Much of this site on muconolactone delta-isomerase is a helical surface crowded with charges, mostly glutamates with some arginines among them. Small alanines lie between the charges, and hydrophobic side chains sit on the neighbouring strands. A binder has to cover this mixed surface while compensating any charged group it takes away from water. The candidate here is a helical minibinder of 87 residues. All structures and binding effects described below are predicted by computation, not measured in a laboratory.

Target sequence: MMEFLVEFEIRVPDGTPASEVRERERAEAAAAEKLVEEGHLLRLWTRDTPSSGTTVLGLYRADGRAELDRRLGALPLHEWMKITVTPLGPHPNDPANAPATALRS

Starting binder sequence: SAEAEMKRELMRRLAESARAAGLTSKSDRRRMFRLSLHLAIRPVSSTEEILEEFLEEALEDGLEAVARVIRRELEAYRELSRKYAAQ

Folding the sequences together gives this model.
Amino acid sequence: MMEFLVEFEIRVPDGTPASEVRERERAEAAAAEKLVEEGHLLRLWTRDTPSSGTTVLGLYRADGRAELDRRLGALPLHEWMKITVTPLGPHPNDPANAPATALRS
Amino acid sequence: SAEAEMKRELMRRLAESARAAGLTSKSDRRRMFRLSLHLAIRPVSSTEEILEEFLEEALEDGLEAVARVIRRELEAYRELSRKYAAQ
């Protein structure tokens, strides 16, 4: 699987009924948990910026960009989202891949 | 704005508080995710209302650890709001 850094900016349109917002957020949480269980969503972060407020970042896995786009497009909040995708490649010095024997027995 | 800064601090504290409280069950994690989502997508002026709604829901659902975290953060947010109102 390939990895992607996904940035979400979410904005609820003016005039959206409160009941619709709540229904979609419940569905979004359920969809996100399913992606975690299936190994497609690995991590989430809140990006704290002084100028523009809070955005969400996610580390995703998929069998390519087309599969990722289909999964993101199926999210209940998709129509309220501005999504930026950055494909990620492996790095030879990634600490997560460090050999167990480097500085330890 | 002051209100926006208060909300950003709330979101940082909430994540730390959830971790410190050991909220590991699927129900607890889902509830905290939903709260974070509401805080991210609704207007800053709704922040106290959102916390109140989620506290009530957590108590109704018997999510005691979640309720304790939300109550603590709601009280902190209210105190900060009072400090700004007194200036």
């Amino acid at each position: 699987m390939m990895e992607f850094l996904v940035e979400f900016e979410i904005r609820v349109p003016d005039g959206t009924p409160a009941s619709e917002v709540r229904e979609r957020e419940r569905a979004e949480a359920a969809a996100a948990e399913k992606l975690v269980e299936e190994g497609h969503l690995l991590r989430l972060w809140t990006r704290d910026t002084p100028s523009s407020g809070t955005t969400v970042l996610g580390l995703y896995r998929a069998d390519g960009r087309a599969e990722l786009d289909r999964r993101l497009g199926a999210l209940p909040l998709h129509e309220w989202m501005k999504i930026t995708v950055t494909p990620l490649g492996p790095h030879p010095n990634d600490p997560a891949n460090a050999p167990a024997t480097a500085l330890r027995s | 704005s002051a209100e926006a800064e208060m909300k950003r601090e709330l979101m940082r504290r909430l994540a730390e508080s959830a971790r410190a409280a050991g909220l590991t069950s699927k129900s607890d994690r889902r509830r905290m995710f939903r709260l974070s989502l509401h805080l991210a997508i609704r207007p800053v002026s709704s922040t106290e209302e959102i916390l109140e709604e989620f506290l009530e829901e957590a108590l109704e659902d018997g999510l005691e650890a979640v309720a304790r975290v939300i109550r603590r953060e709601l009280e902190a947010y209210r105190e900060l709001s009072r400090k700004y109102a007194a200036q």

Each variant is made from the best design so far, called the baseline, and compared with it.

## Variant 1: position 34

Lysine goes in place of Arg34 on the binder's second helix. The arginine forms a salt bridge with target Glu25 and lies against target Ala29 and the like-charged Arg26.

This variant is thought to be less able to bind the target, and is dropped. It cannot be placed reliably on the target, so its contacts are unknown. Since lysine keeps the charge, arginine's reach or flat guanidinium group may be what matters.

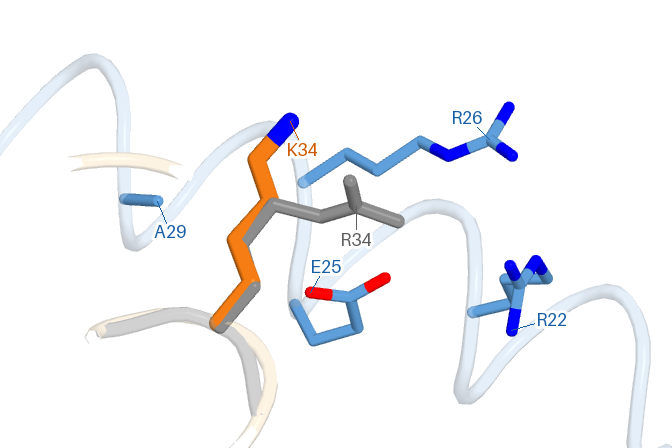
Lysine (orange) in place of binder Arg34 (gray), overlaid on the earlier pose, with target Arg22, Glu25, Arg26 and Ala29 in blue. The close-ups each come from a single predicted structure, whose polar contacts are dashed; some don't hold up in repeat predictions, and the text doesn't count them.

## Variant 2: position 12

On the binder's first helix, tyrosine stands in place of Arg12, which pairs with Asp48 in a target loop.

The substitution reduces predicted affinity, so Arg12 stays. No dependable complex emerges, but a neutral tyrosine cannot form a salt bridge, which could explain the loss.

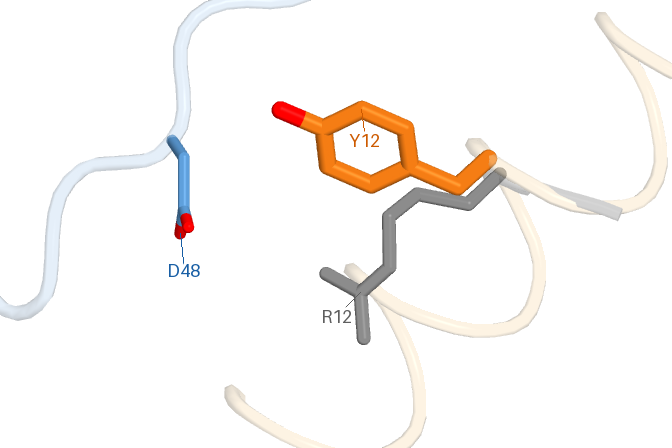
Tyrosine in place of binder Arg12, shown with target Asp48.

## Variant 3: position 34

Methionine is tried in place of binder Arg34, the residue that meets target Glu25, Arg26 and Ala29.

Computed affinity decreases, and the baseline stands. The binding geometry is uncertain. Methionine would remove any repulsion from target Arg26 but also the attraction to Glu25. Together with the lysine result, this suggests that neither charge nor a long flexible chain alone replaces arginine.

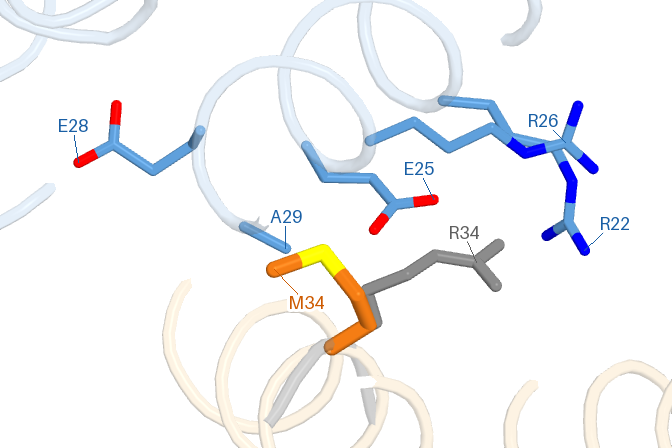
Methionine in place of binder Arg34, overlaid on the earlier pose near target Glu25, Arg26 and Ala29.

## Variant 4: positions 30 and 57

The binder takes glutamate in place of Arg30 on its second helix and aspartate in place of Glu57 on its third. Arg30 rests against target Glu33 in a salt bridge, while Glu57 pairs with target Arg26.

These mutations likely make a looser binder than the baseline, and neither is kept. The new contacts are unresolved. Glutamate may repel target Glu33, and the shorter aspartate may fall short of Arg26, but the effects cannot be separated.

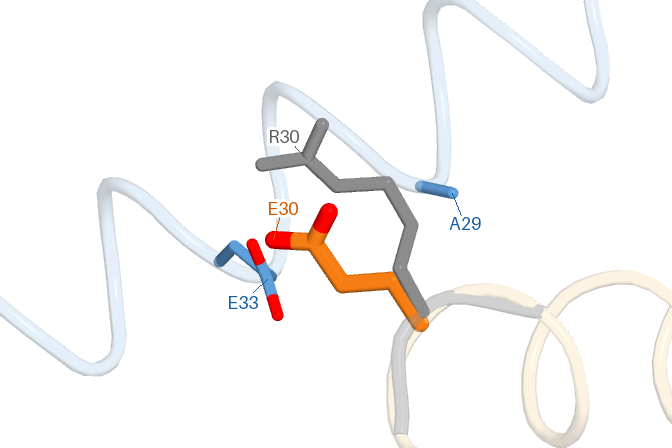
Glutamate in place of binder Arg30, overlaid on the earlier pose with target Ala29 and Glu33.

## Variant 5: positions 38 and 49

Here the binder has glutamine in place of His38 and aspartate in place of Glu49. His38, on the second helix, touches and hydrogen-bonds to target Glu25. Glu49, on the third, has no lasting target contact.

The variant is predicted to bind less strongly than the baseline and is set aside. Its placement is unclear. A poorer interaction with target Glu25 is plausible, though aspartate, which is less suited to helices than glutamate, could also contribute.

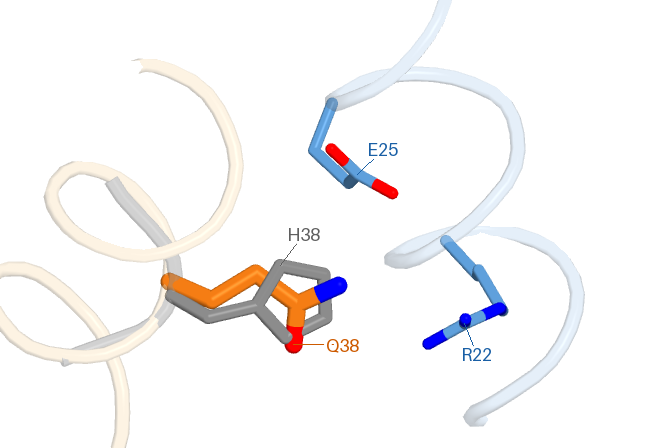
Glutamine in place of binder His38, overlaid on the earlier pose with target Arg22 and Glu25.

## Variant 6: position 38

The only mutation is arginine in place of binder His38, the hydrogen-bond partner of target Glu25.

Relative to the baseline, this makes a better predicted binder, and it becomes the new baseline. Arg38 still lies against target Glu25 and now forms a salt bridge with it. Histidine is mostly uncharged at neutral pH, so a full positive charge probably accounts for the gain, even though binder Arg30 loses its packing against target Glu33.

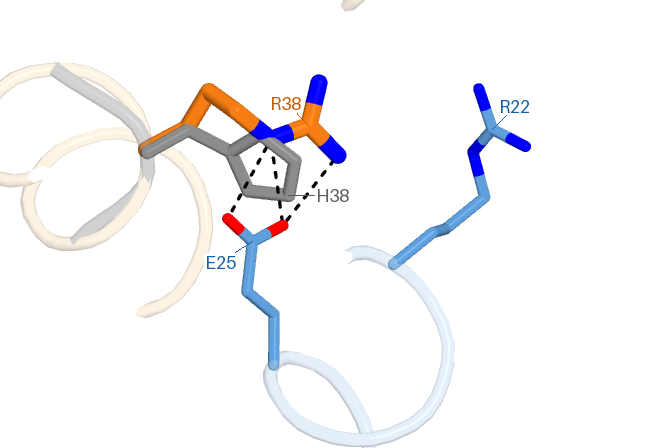
Arginine in place of binder His38, with target Arg22 and Glu25.

## Variant 7: position 50

Phenylalanine goes in place of Ile50, a residue on the binder's third helix with no persistent target contact.

The variant is thought to be far less able to bind, so isoleucine remains. There is no trustworthy bound model, and the contacts do not explain the result. The bulky ring might disturb the binder's own packing.

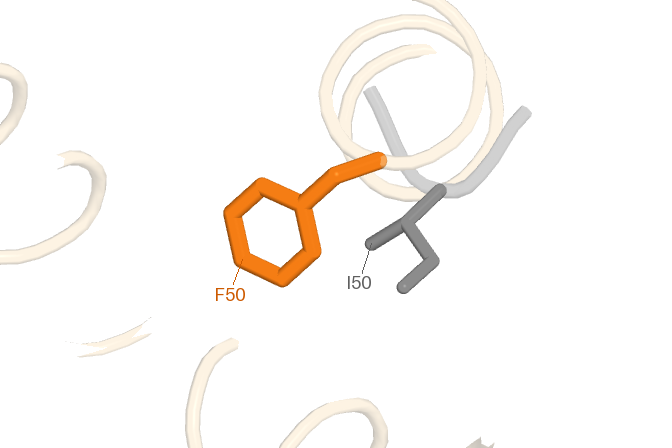
Phenylalanine in place of binder Ile50, overlaid on the earlier pose, with no target residue near enough to draw.

## Variant 8: positions 38 and 41

The binder's second helix receives lysine in place of Arg38 and glutamate in place of Ile41. Arg38 pairs with target Glu25, and Ile41 sits against target Ile10, Val12 and Glu25.

The substitutions greatly reduce predicted affinity and are discarded. No clear binding arrangement is found. A carboxylate should be poorly suited to hydrophobic and acidic neighbours, but lysine may also pair less well than arginine, so neither mutation can be singled out.

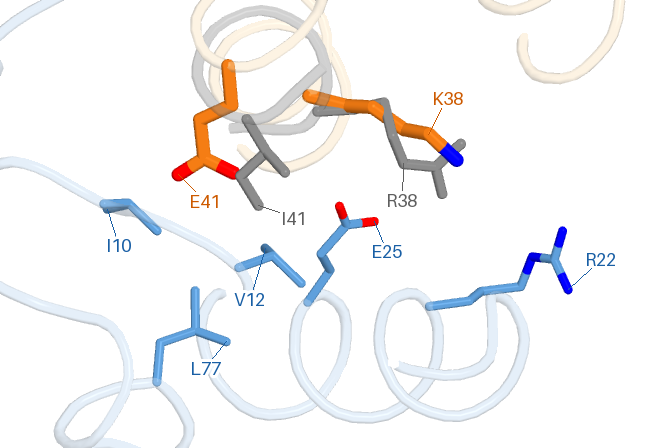
Lysine in place of binder Arg38 and glutamate in place of Ile41, overlaid on the earlier pose near target Ile10, Val12 and Glu25.

## Variant 9: position 33

Leucine is put in place of Phe33 on the binder's second helix. The ring covers target Glu28, Ala29 and Ala32 and reaches Leu44 on a target strand.

Modelled affinity decreases, and Phe33 is retained. Leucine's contacts cannot be assigned. Alanines leave room for a large partner, and leucine, although hydrophobic, probably fills that space less completely.

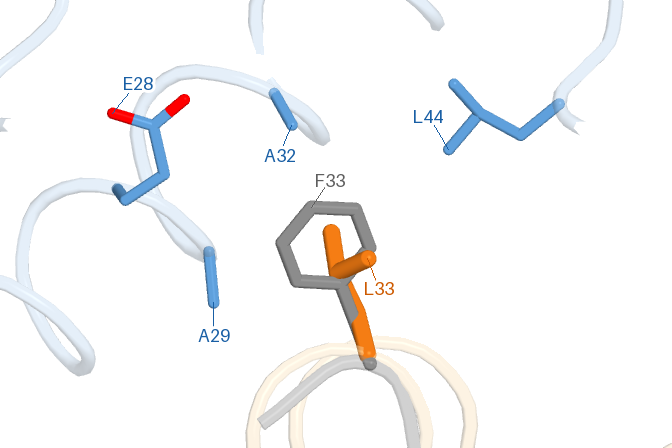
Leucine in place of binder Phe33, with target Glu28, Ala29, Ala32 and Leu44.

## Variant 10: positions 38 and 53

The binder carries asparagine in place of Arg38, the partner of target Glu25, and alanine in place of Glu53. Glu53, on the third helix, pairs with target Arg22 in the starting design but has no stable contact in this baseline.

The pair likely makes a much looser binder and is not carried forward. The complex is poorly defined. Losing the salt bridge to target Glu25 is a reasonable explanation, although alanine's share is unknown.

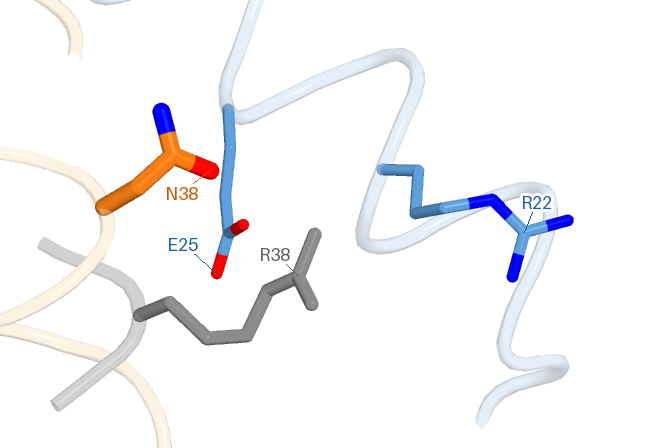
Asparagine in place of binder Arg38, with target Arg22 and Glu25.

## Variant 11: position 30

Tyrosine stands in place of binder Arg30, which now touches target Ala30 and pairs with target Glu33.

This variant is expected to bind less strongly than the baseline, so Arg30 stays. Where the ring would settle is uncertain. Both replacements tried here remove the positive charge, consistent with target Glu33 favoring a cationic partner.

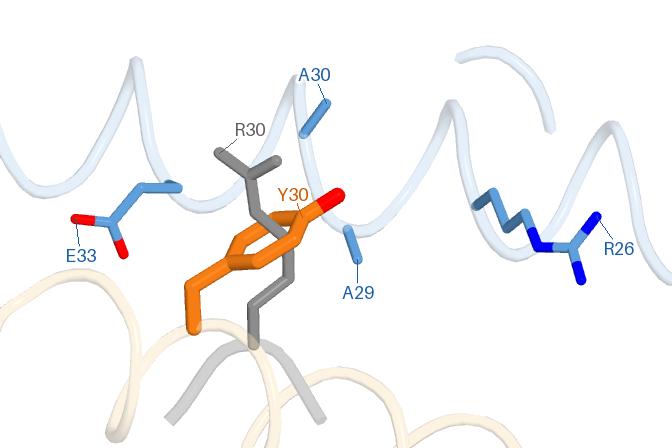
Tyrosine in place of binder Arg30, with target Arg26, Ala29, Ala30 and Glu33.

## Variant 12: positions 33 and 53

Valine goes in place of both Phe33 and Glu53 of the binder. Phe33 contacts target Glu28, Ala29, Ala32 and Leu44, while Glu53 has no regular partner on the target.

The result is a far poorer predicted binder than the baseline, and is dropped. It has no well-defined position on the target. Valine would fill even less of the ring's space than leucine, but its branching near the backbone could also destabilize either helix.

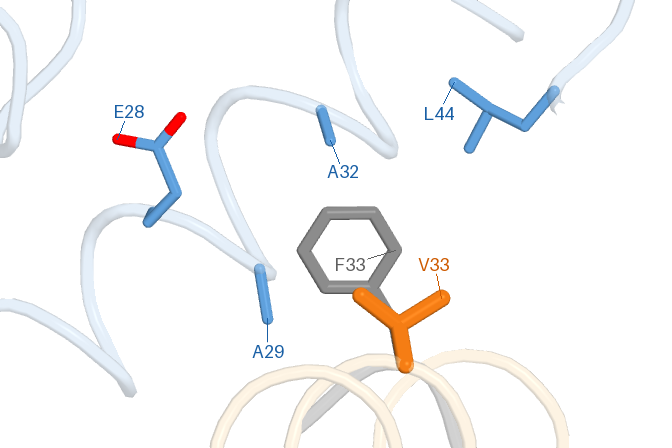
Valine in place of binder Phe33, overlaid on the earlier pose with target Glu28, Ala29, Ala32 and Leu44.

## Variant 13: positions 3 and 35

The binder takes aspartate in place of Glu3 on its first helix and isoleucine in place of Leu35 on its second. Neither original residue consistently touches the target.

The variant is thought to be better able to bind, and both mutations join the baseline. The new residues also lack lasting target contacts. Elsewhere, binder Arg29 gains a salt bridge with target Glu33, and binder Ile41 loses contact with target Glu25. A subtle repositioning is possible, but the contacts give no direct explanation or reason to credit either mutation alone.

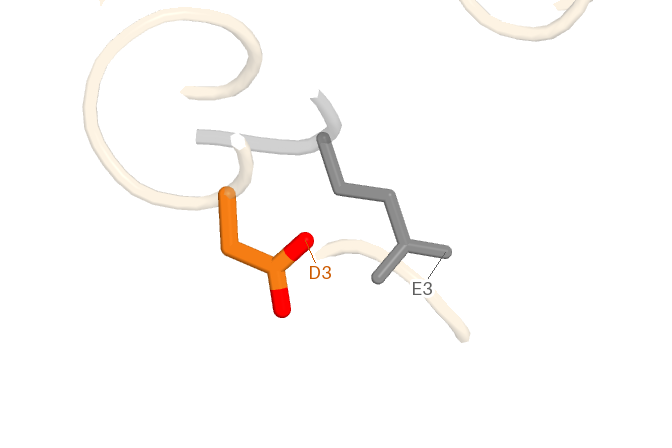
Aspartate in place of binder Glu3, with no target residue near enough to draw.

## Variant 14: position 29

Phenylalanine is tried in place of Arg29 on the binder's second helix, the residue newly paired with target Glu33.

The substitution greatly enhances predicted affinity and is carried forward. Phe29 lies across target Ala32, Glu33 and Val36, and binder Arg30 gains contact with target Ala29. Burying this nonpolar surface, perhaps including glutamate's carbon stem, probably outweighs the lost salt bridge, especially as Arg30 already offers Glu33 a countercharge.

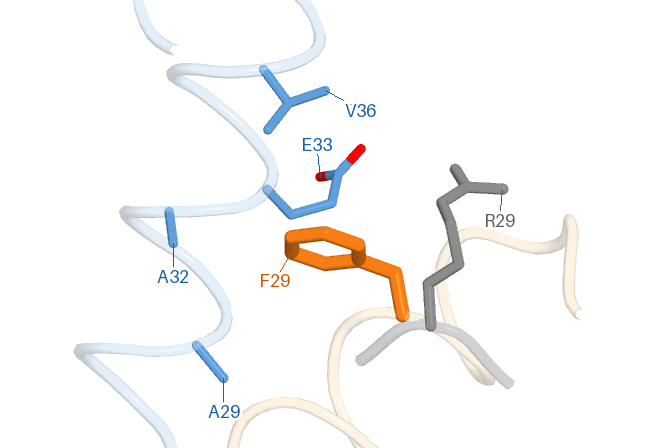
Phenylalanine in place of binder Arg29, with target Ala29, Ala32, Glu33 and Val36.

## Variant 15: position 37

Alanine goes in place of Leu37 on the binder's second helix. The leucine nestles against target Glu25, Glu28 and the loop residue Leu77.

Computed affinity falls sharply, so Leu37 is kept. No reliable bound structure results, but alanine's lone methyl group presumably leaves a gap between the target's helix and loop.

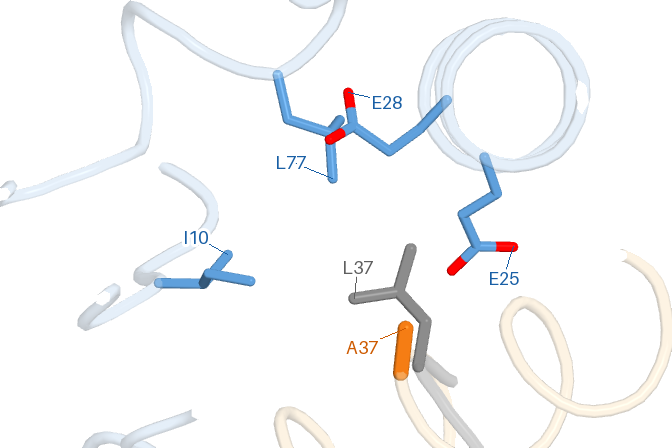
Alanine in place of binder Leu37, overlaid on the earlier pose with target Ile10, Glu25, Glu28 and Leu77.

## Variant 16: position 40

Leucine stands in place of Ala40 on the binder's second helix. The alanine touches target Thr54 and makes a backbone hydrogen bond to it.

The mutation likely makes the binder neither appreciably tighter nor looser, and the baseline keeps alanine. Leu40 still touches target Thr54 but lacks the hydrogen bond, while binder Met11 gains contact with target Thr46. The loss and gain may roughly cancel.

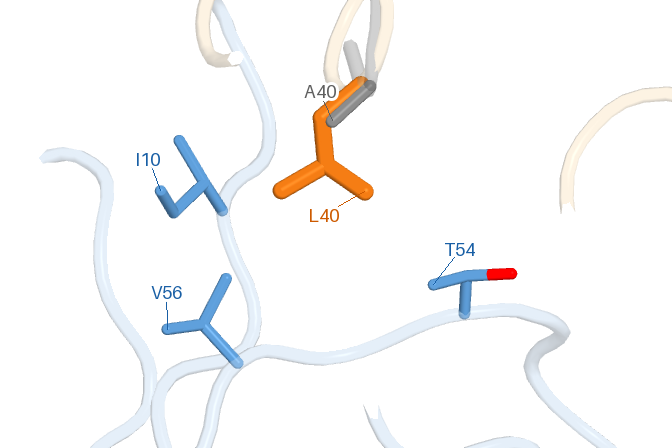
Leucine in place of binder Ala40, with target Ile10, Thr54 and Val56.

## What the target favors

The best design is variant 14, predicted to bind far better than the start. It has aspartate in place of Glu3, phenylalanine in place of Arg29, isoleucine in place of Leu35 and arginine in place of His38.

Final binder sequence: SADAEMKRELMRRLAESARAAGLTSKSDFRRMFRISLRLAIRPVSSTEEILEEFLEEALEDGLEAVARVIRRELEAYRELSRKYAAQ

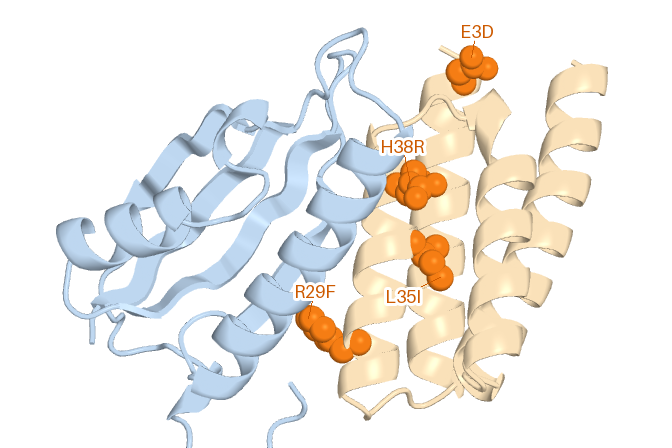
The whole final complex, with the target pale blue, the binder pale orange and side chains that differ from the start as orange spheres.

The predictions favor an interface carried by large hydrophobic side chains on the binder's second helix. Binder Phe29 covers target Ala32 and Val36, Phe33 reaches target Leu44, and Leu37 meets target Leu77. Binder Ile41 extends the strip to target Ile10 and Val12, though it is never mutated alone.

Beside this strip, they favor arginine at binder positions 30 and 38, paired with target Glu33 and Glu25 respectively. Arginine is also preferred at binder positions 12 and 34, although their initial salt bridges are absent from the final model. Binder Arg8 and Lys26 pair with target Asp48 and Glu37 but remain untested, and binder position 40 accepts alanine or leucine.

The predictions argue against shrinking binder Phe33 or Leu37, removing the positive charge at 30 or 38, or putting phenylalanine at 50. Overall, they favor a binder that fills the target's nonpolar patches and meets the neighbouring glutamates with arginine.